Researcher: The target is the cell envelope biogenesis protein LolA from Campylobacterota.

Target sequence: MRYLLILLFNIVLFAHSYNFDENKFVFAIGNTFHKVGNISFTKDKATITYSSPRYKQIIKNENNISIEGKSGKKYHLKGEALSHTKQFIDIMIKLGQFNEIKNNRDFDVKKENDKYILSFKNELRQMFLKAEVKVKNSKVTSFKLFMKNNDTLEIVKR

Starting minibinder: MKNKKEIEEIIGQLIGYQILGNDEGIKEILKSLSKEDFKELIKYLEENADVDGDNGIEVDVLYAIKRVISSKDLKEIFKDKL

Here is the predicted structure of the unmutated complex.
């Protein structure tokens, strides 16, 4: 039992996962689209699996991002979009963890009432204007990204 | 005229921008395509889309392309490709 507890503890420290609801507001059409998914990540890999309304899996490793639908057709991301999507996924991971909500190279933090406002800077400013992060009992419960094109993407942890 | 491999690489760029909601990135890729390559891209996406089933990736890219080419500011730029 001691070795099982040590193994479980190490898994928690190096592999993380959470289920989420995603609400994407598309400004151009004024509609919000809902997805249900899971993100699983380690230091070197992240996998986003959407289960509703349709299956889609996004797999990020150090150098590549692939995406696969239910049919099994796989695409590999290319070019500048690959680089920016890696940064996006890394921000989703950061925003999902409480201890990452401090000023750093990527954003400045301001607390307003019951939430944190992140003002993106440097390279990330080209994609994101700001984020709003809600915390309850020292855990992030949701975060909302405000895109340069006025879309918003909200992740609500389950 | 681009072959299937080259079209899939263009789709890989479009997917990334679609995930990010980066319509400007999509616009720049589409502006760079000849009329023939634009038609081939659309044909590829339509032939691989499963609109009755999963619909996944190809349908999402097609909707993003339609949104970009139908925008008020960009409609005239893309007229010649349609």
């Amino acid at each position: 039992m001691r070795y099982l507890l040590i193994l479980l503890f190490n898994i928690v420290l190096f592999a993380h996962s959470y289920n989420f609801d995603e609400n994407k507001f598309v400004f151009a059409i004024g509609n919000t689209f809902h997805k249900v998914g899971n993100i699983s990540f380690t230091k070197d890999k992240a996998t986003i699996t959407y289960s509703s309304p349709r299956y889609k899996q996004i797999i990020k490793n150090e150098n590549n991002i692939s995406i696969e639908g239910k049919s099994g057709k796989k695409y590999h991301l290319k070019g500048e979009a690959l680089s920016h999507t890696k940064q996006f996924i890394d921000i989703m991971i950061k925003l999902g963890q409480f201890n990452e909500i401090k000023n750093n190279r990527d954003f400045d933090v301001k607390k307003e009432n019951d939430k944190y406002i992140l003002s993106f800077k440097n390279e990330l400013r080209q994609m994101f204007l700001k984020a709003e992060v809600k915390v309850k009992n020292s855990k992030v419960t949701s975060f909302k990204l405000f895109m340069k094109n006025n879309d918003t993407l909200e992740i609500v942890k389950r | 005229m681009k072959n299937k491999k080259e079209i899939e690489e263009i789709i890989g760029q479009l997917i990334g921008y679609q995930i990010l909601g980066n319509d400007e990135g999509i616009k720049e890729i589409l502006k760079s395509l000849s009329k023939e390559d634009f038609k081939e891209l659309i044909k590829y996406l339509e032939e691989n889309a499963d609109v009755d089933g999963d619909n996944g990736i190809e349908v999402d890219v097609l909707y993003a392309i339609k949104r970009v080419i139908s925008s008020k500011d960009l409609k005239e730029i893309f007229k010649d490709k349609l």

Modeller: All structures and outcomes here are computed predictions, unverified by measurement.

Researcher: The first trial swaps the binder's I to V at position 11 and D to I at position 23. What happens to binding?

Modeller: Predicted binding decreases, so the starting design remains the current lead. Binder V11 still rests against target Y75, while I23 only brushes the target. In the binder's first helix, I15, I19 and L20 lose target L77, F88 and M127 respectively, which may explain the drop.

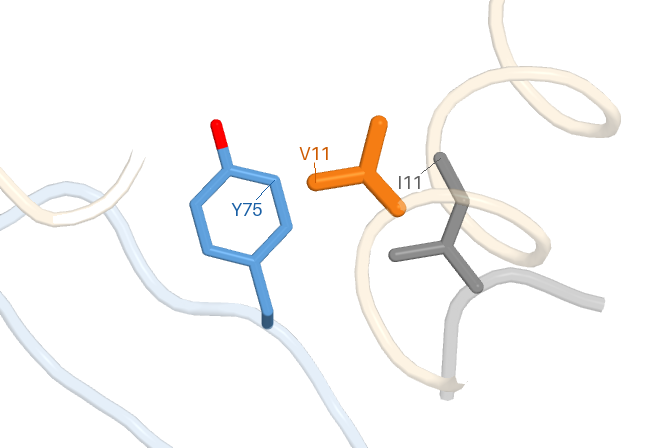
I to V at position 11 beside target Y75, with the old side chain gray, the new one orange and target residues blue. Dashes in these pictures mark polar contacts in a single prediction; a bond that most other predictions lack is treated as absent in the text.

Researcher: After G to A at position 12 and E to D at position 58, does it bind more or less avidly?

Modeller: Far less avidly, the prediction suggests. Binder A12 meets target Y75, but the shorter D58 abandons its hydrogen bond to that tyrosine for salt bridges with target K35 and K56. Binder Y44 also loses Y75, so the new charge pairs seem poor compensation.

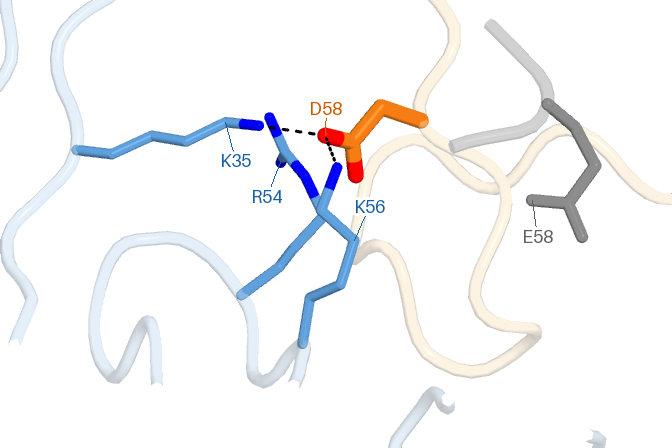
E to D at position 58 near target K35, R54 and K56, with the old binder overlaid on the new pose.

Researcher: Does the variant with I to V at position 15 and Y to F at position 44 bind less or more avidly than the current lead?

Modeller: Less avidly, as modelled. Binder V15 keeps target I67 but no longer reaches Y75 or L77. Binder F44 lacks the hydroxyl that bonded to target K73 and only grazes Y75. Either loss could be responsible.

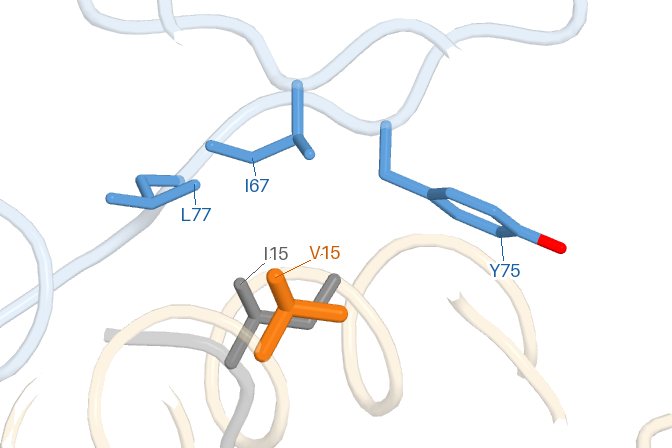
I to V at position 15 with target I67, Y75 and L77.

Researcher: What happens to binding with G to A at position 12 and D to Q at position 60?

Modeller: Predicted binding falls sharply. Binder A12 touches target L77. Binder Q60 lies against target R54 but replaces the salt bridge to K56 with a hydrogen bond. That basic patch probably prefers a negative charge.

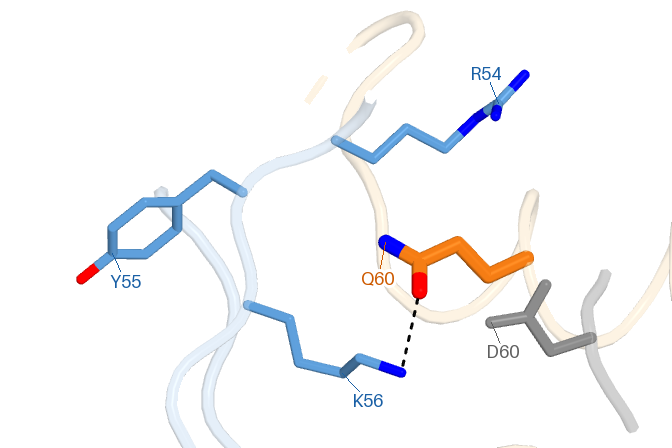
D to Q at position 60 with target R54, Y55 and K56.

Researcher: After Q to Y at position 13 and E to W at position 58, is binding tighter or weaker?

Modeller: Much weaker, by prediction. Binder Y13 keeps the contact with target K78. Binder W58 still lies against target Y75 but loses the hydrogen bond, suggesting that bulk cannot replace it.

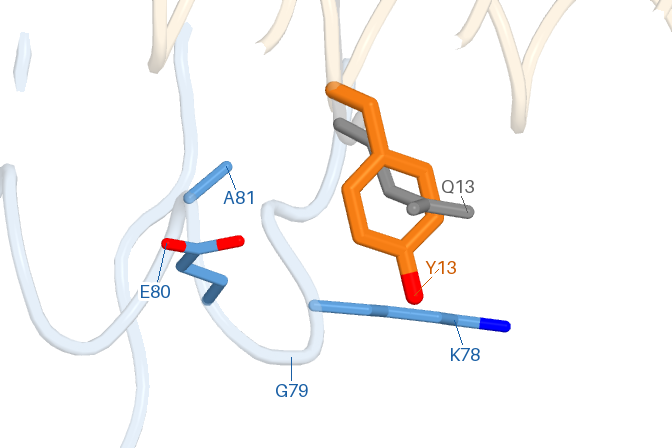
Q to Y at position 13 near target K78, E80 and A81.

Researcher: How does I to N at position 11 with R to Q at position 67 compare with the current lead?

Modeller: It is predicted to bind far less avidly. Binder N11 trades nonpolar packing on target Y75 for a hydrogen bond, and binder Q67 shifts from target V26 and A28 to I29. Poorer hydrophobic coverage at either site is a plausible cause.

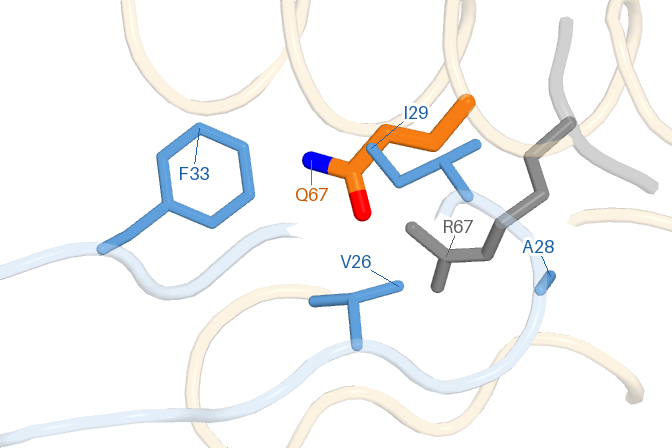
R to Q at position 67 with target V26, A28, I29 and F33.

Researcher: Take Q to E at position 18 and N to M at position 55. What happens to binding?

Modeller: Computed binding decreases. Binder E18 only skims target K24 and K56, while binder M55 largely loses the asparagine's contact with target R54. These small changes give no clear explanation.

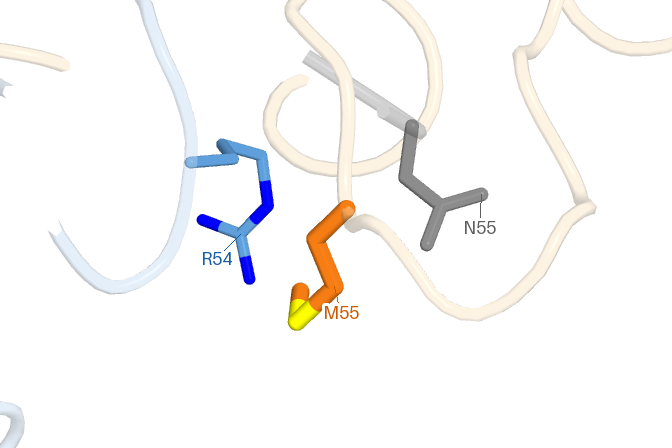
N to M at position 55 beside target R54.

Researcher: After L to S at position 20 and N to Y at position 22, does it bind more or less avidly?

Modeller: Apparently neither; predicted binding is about the same, and the current lead stays. Binder S20 keeps target H84 but gives up T85, F88 and M127. Binder Y22 now reaches H84 and binder D23 bonds to target N149, perhaps compensating.

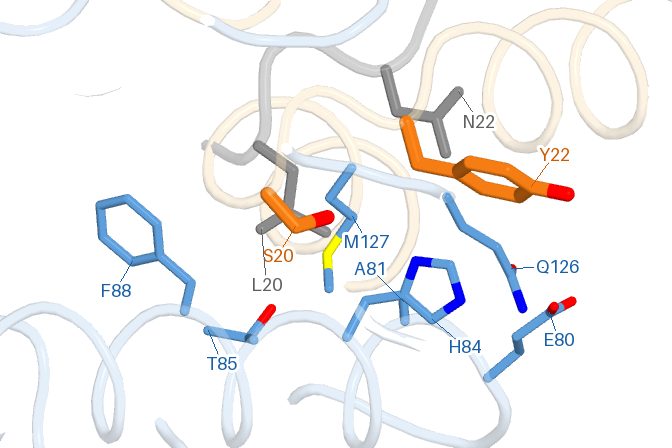
L to S at position 20 and N to Y at position 22 near target H84, T85, F88 and M127.

Researcher: Is the variant with E to D at position 8 and Y to V at position 44 weaker or stronger than the current lead?

Modeller: Weaker, as predicted by the model. Binder D8 loses the salt bridge to target K73, and binder V44 loses both K73 and Y75. Both side chains seem too short.

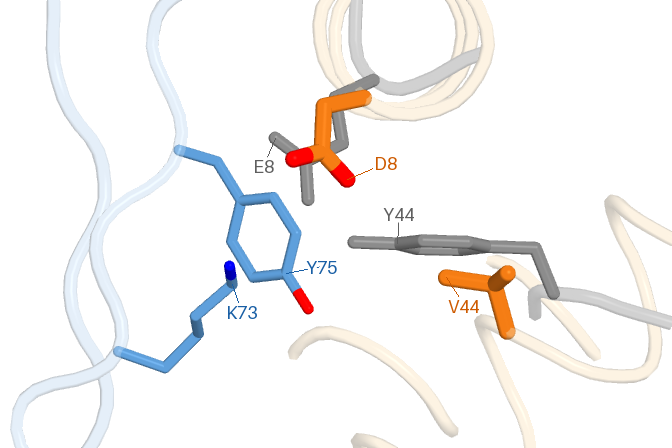
E to D at position 8 and Y to V at position 44 with target K73 and Y75.

Researcher: What do D to W at position 54 and R to V at position 67 do to binding?

Modeller: Predicted binding roughly stays put, so neither swap is kept. In a binder loop, W54 leaves target K70 and makes a backbone hydrogen bond to target R54. Binder V67 loses most contact with target V26 and A28, possibly offset by binder Y63 meeting target I29.

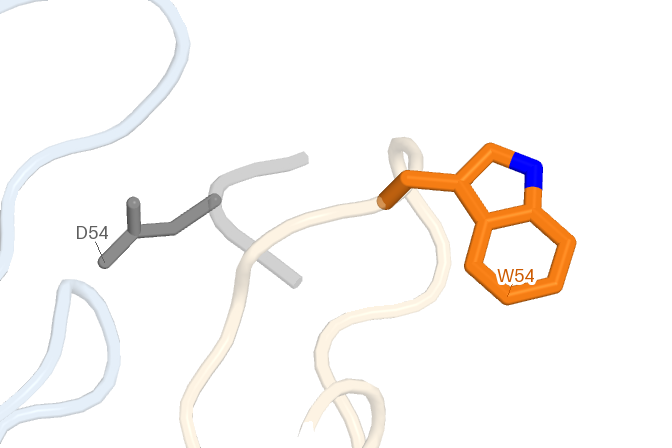
D to W at position 54, with the old binder overlaid on the new pose.

Researcher: After I to W at position 57 and R to V at position 67, is binding tighter or weaker?

Modeller: Neither, it seems; modelled binding is similar and the current lead stands. Binder W57 keeps target I67, loses Y75, adds K56 and I58, and bonds to the backbone of E68. Binder V67 again only grazes target A28. There appears to be room for a large ring at position 57.

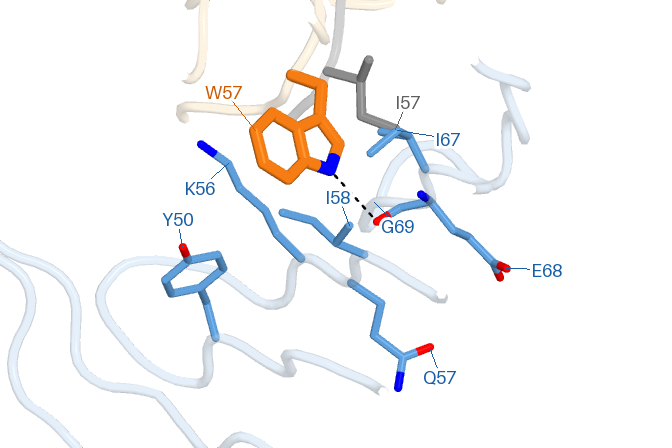
I to W at position 57 among target K56, I58, I67 and E68.

Researcher: With G to H at position 21 and E to F at position 58, does it bind less or more avidly than the current lead?

Modeller: Less avidly in the prediction, and the binder shifts on the target. Binder H21 meets target K24 and F33 but loses glycine's backbone bond to N149. Binder F58 touches target Y75 without hydrogen bonding. Either missing bond may matter.

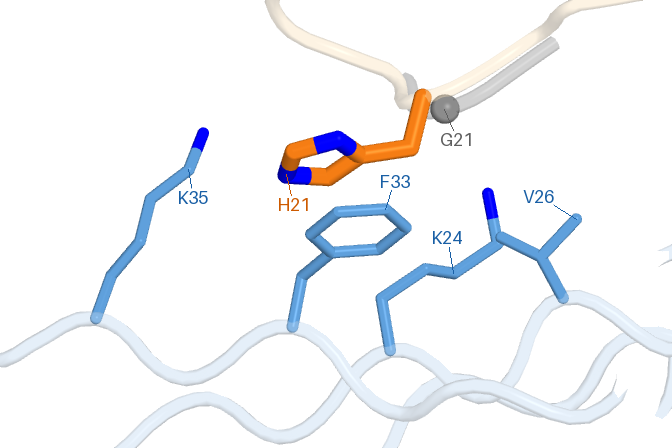
G to H at position 21 near target K24 and F33, with the old binder overlaid on the new pose.

Researcher: Take Q to E at position 18 and L to T at position 20. What happens to binding?

Modeller: Predicted binding increases, and this becomes the current lead. Binder E18 forms a salt bridge with target K24. Binder T20 keeps leucine's contacts with target H84, T85, F88 and M127, and its methyl and hydroxyl may suit that partly polar patch. E18 also appeared in a weaker variant, so neither swap gets sole credit.

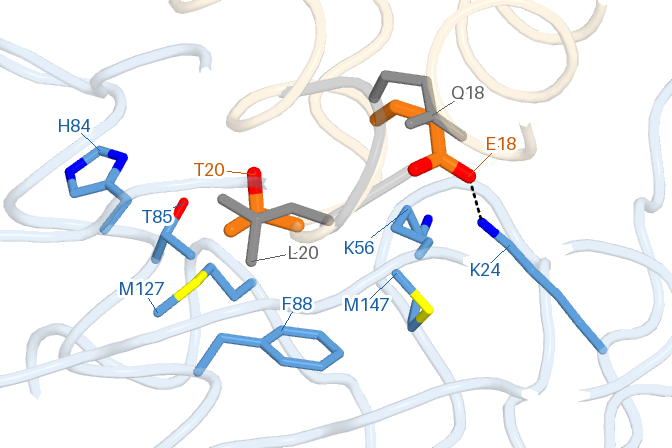
Q to E at position 18 and L to T at position 20 with target K24, H84, T85, F88 and M127.

Researcher: After adding G to A at position 12 and A to L at position 64, does it bind more or less avidly?

Modeller: More avidly, the model suggests, so both swaps join the current lead. Binder A12 settles against target Y75 and L77, which glycine only brushed, while binder L64 has no stable target contact. Binder E18 trades its salt bridge with target K24 for a backbone hydrogen bond. Alanine may fill a small gap; its earlier setbacks could reflect the accompanying swaps or the older background.

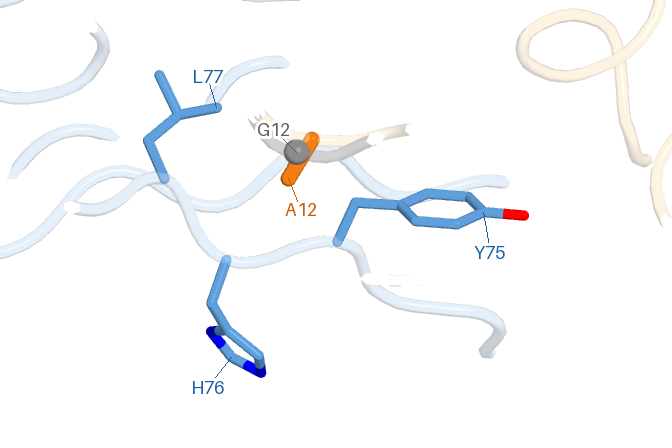
G to A at position 12 with target Y75, H76 and L77.

Researcher: Does D to R at position 50 with D to P at position 60 bind less or more avidly than the current lead?

Modeller: Less avidly, as computed. Binder position 50 has no steady target contact either way, but P60 loses the salt bridges to target R54 and K56. Proline may also strain the binder's fourth helix.

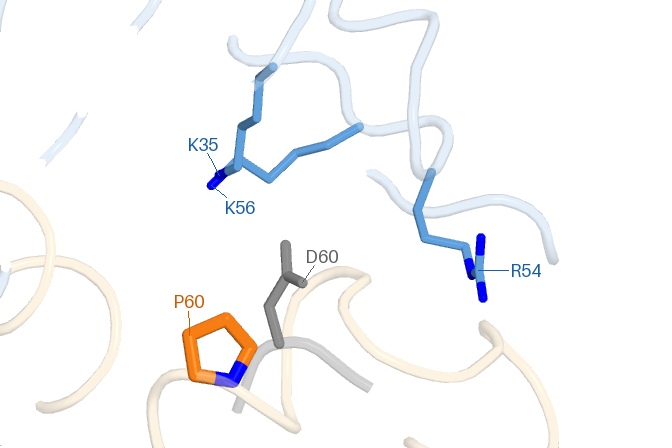
D to P at position 60 near target K35, R54 and K56.

Researcher: What happens to binding with Y to L at position 17 and E to D at position 58?

Modeller: Predicted binding drops steeply, and the pose moves. Binder L17 still touches target E80 and A81 but loses the hydrogen bond to E80. Binder D58, I11 and I15 all lose target Y75, which again points to that tyrosine's importance.

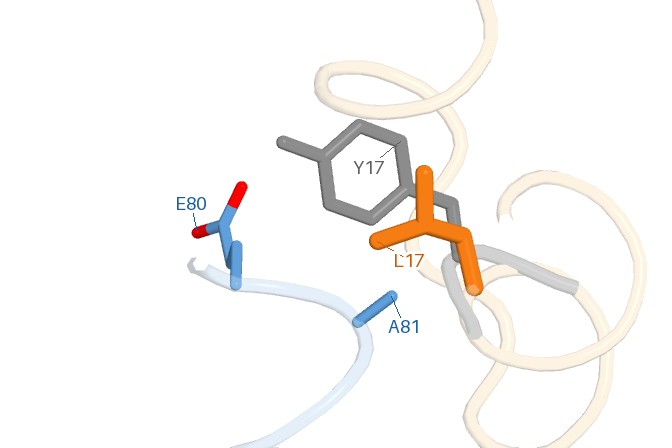
Y to L at position 17 beside target E80 and A81.

Researcher: Which design is best overall?

Modeller: The one carrying G to A at position 12, Q to E at position 18, L to T at position 20 and A to L at position 64. It is predicted to bind far better than the start, with a confidently modelled interface.

Final sequence: MKNKKEIEEIIAQLIGYEITGNDEGIKEILKSLSKEDFKELIKYLEENADVDGDNGIEVDVLYLIKRVISSKDLKEIFKDKL

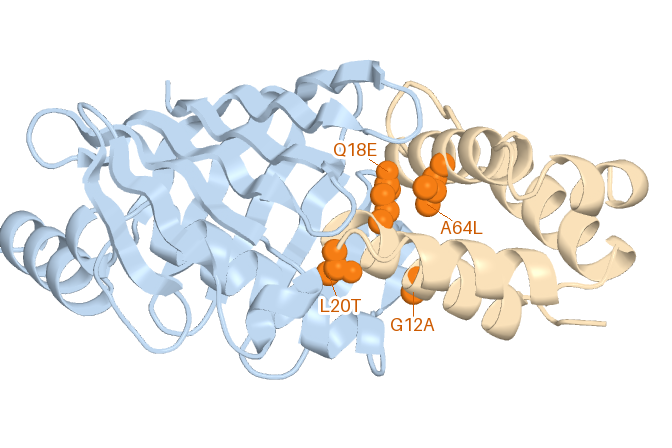
The final complex, with the target pale blue, the binder pale orange and side chains that differ from the start as orange spheres.

Researcher: What does this target want from a binder?

Modeller: The swaps come in pairs, so individual preferences are inferred. The predictions favor surrounding target Y75 with the binder's nonpolar I11, A12 and I15, aromatic Y44 and hydrogen-bonding E58. They favor binder acids facing target bases: E8 at K73, E18 near K24, and D60 at R54 and K56. They also favor the hydroxyls of binder Y17 and Y44 for target E80 and K73, binder T20 against the target helix bearing H84, T85 and F88, and binder G21 beside target N149.

Binder positions 54 and 57 look more tolerant. The predictions argue against replacing the binder's E58, removing the charge at 60, or shortening side chains at 8, 11, 15 and 44.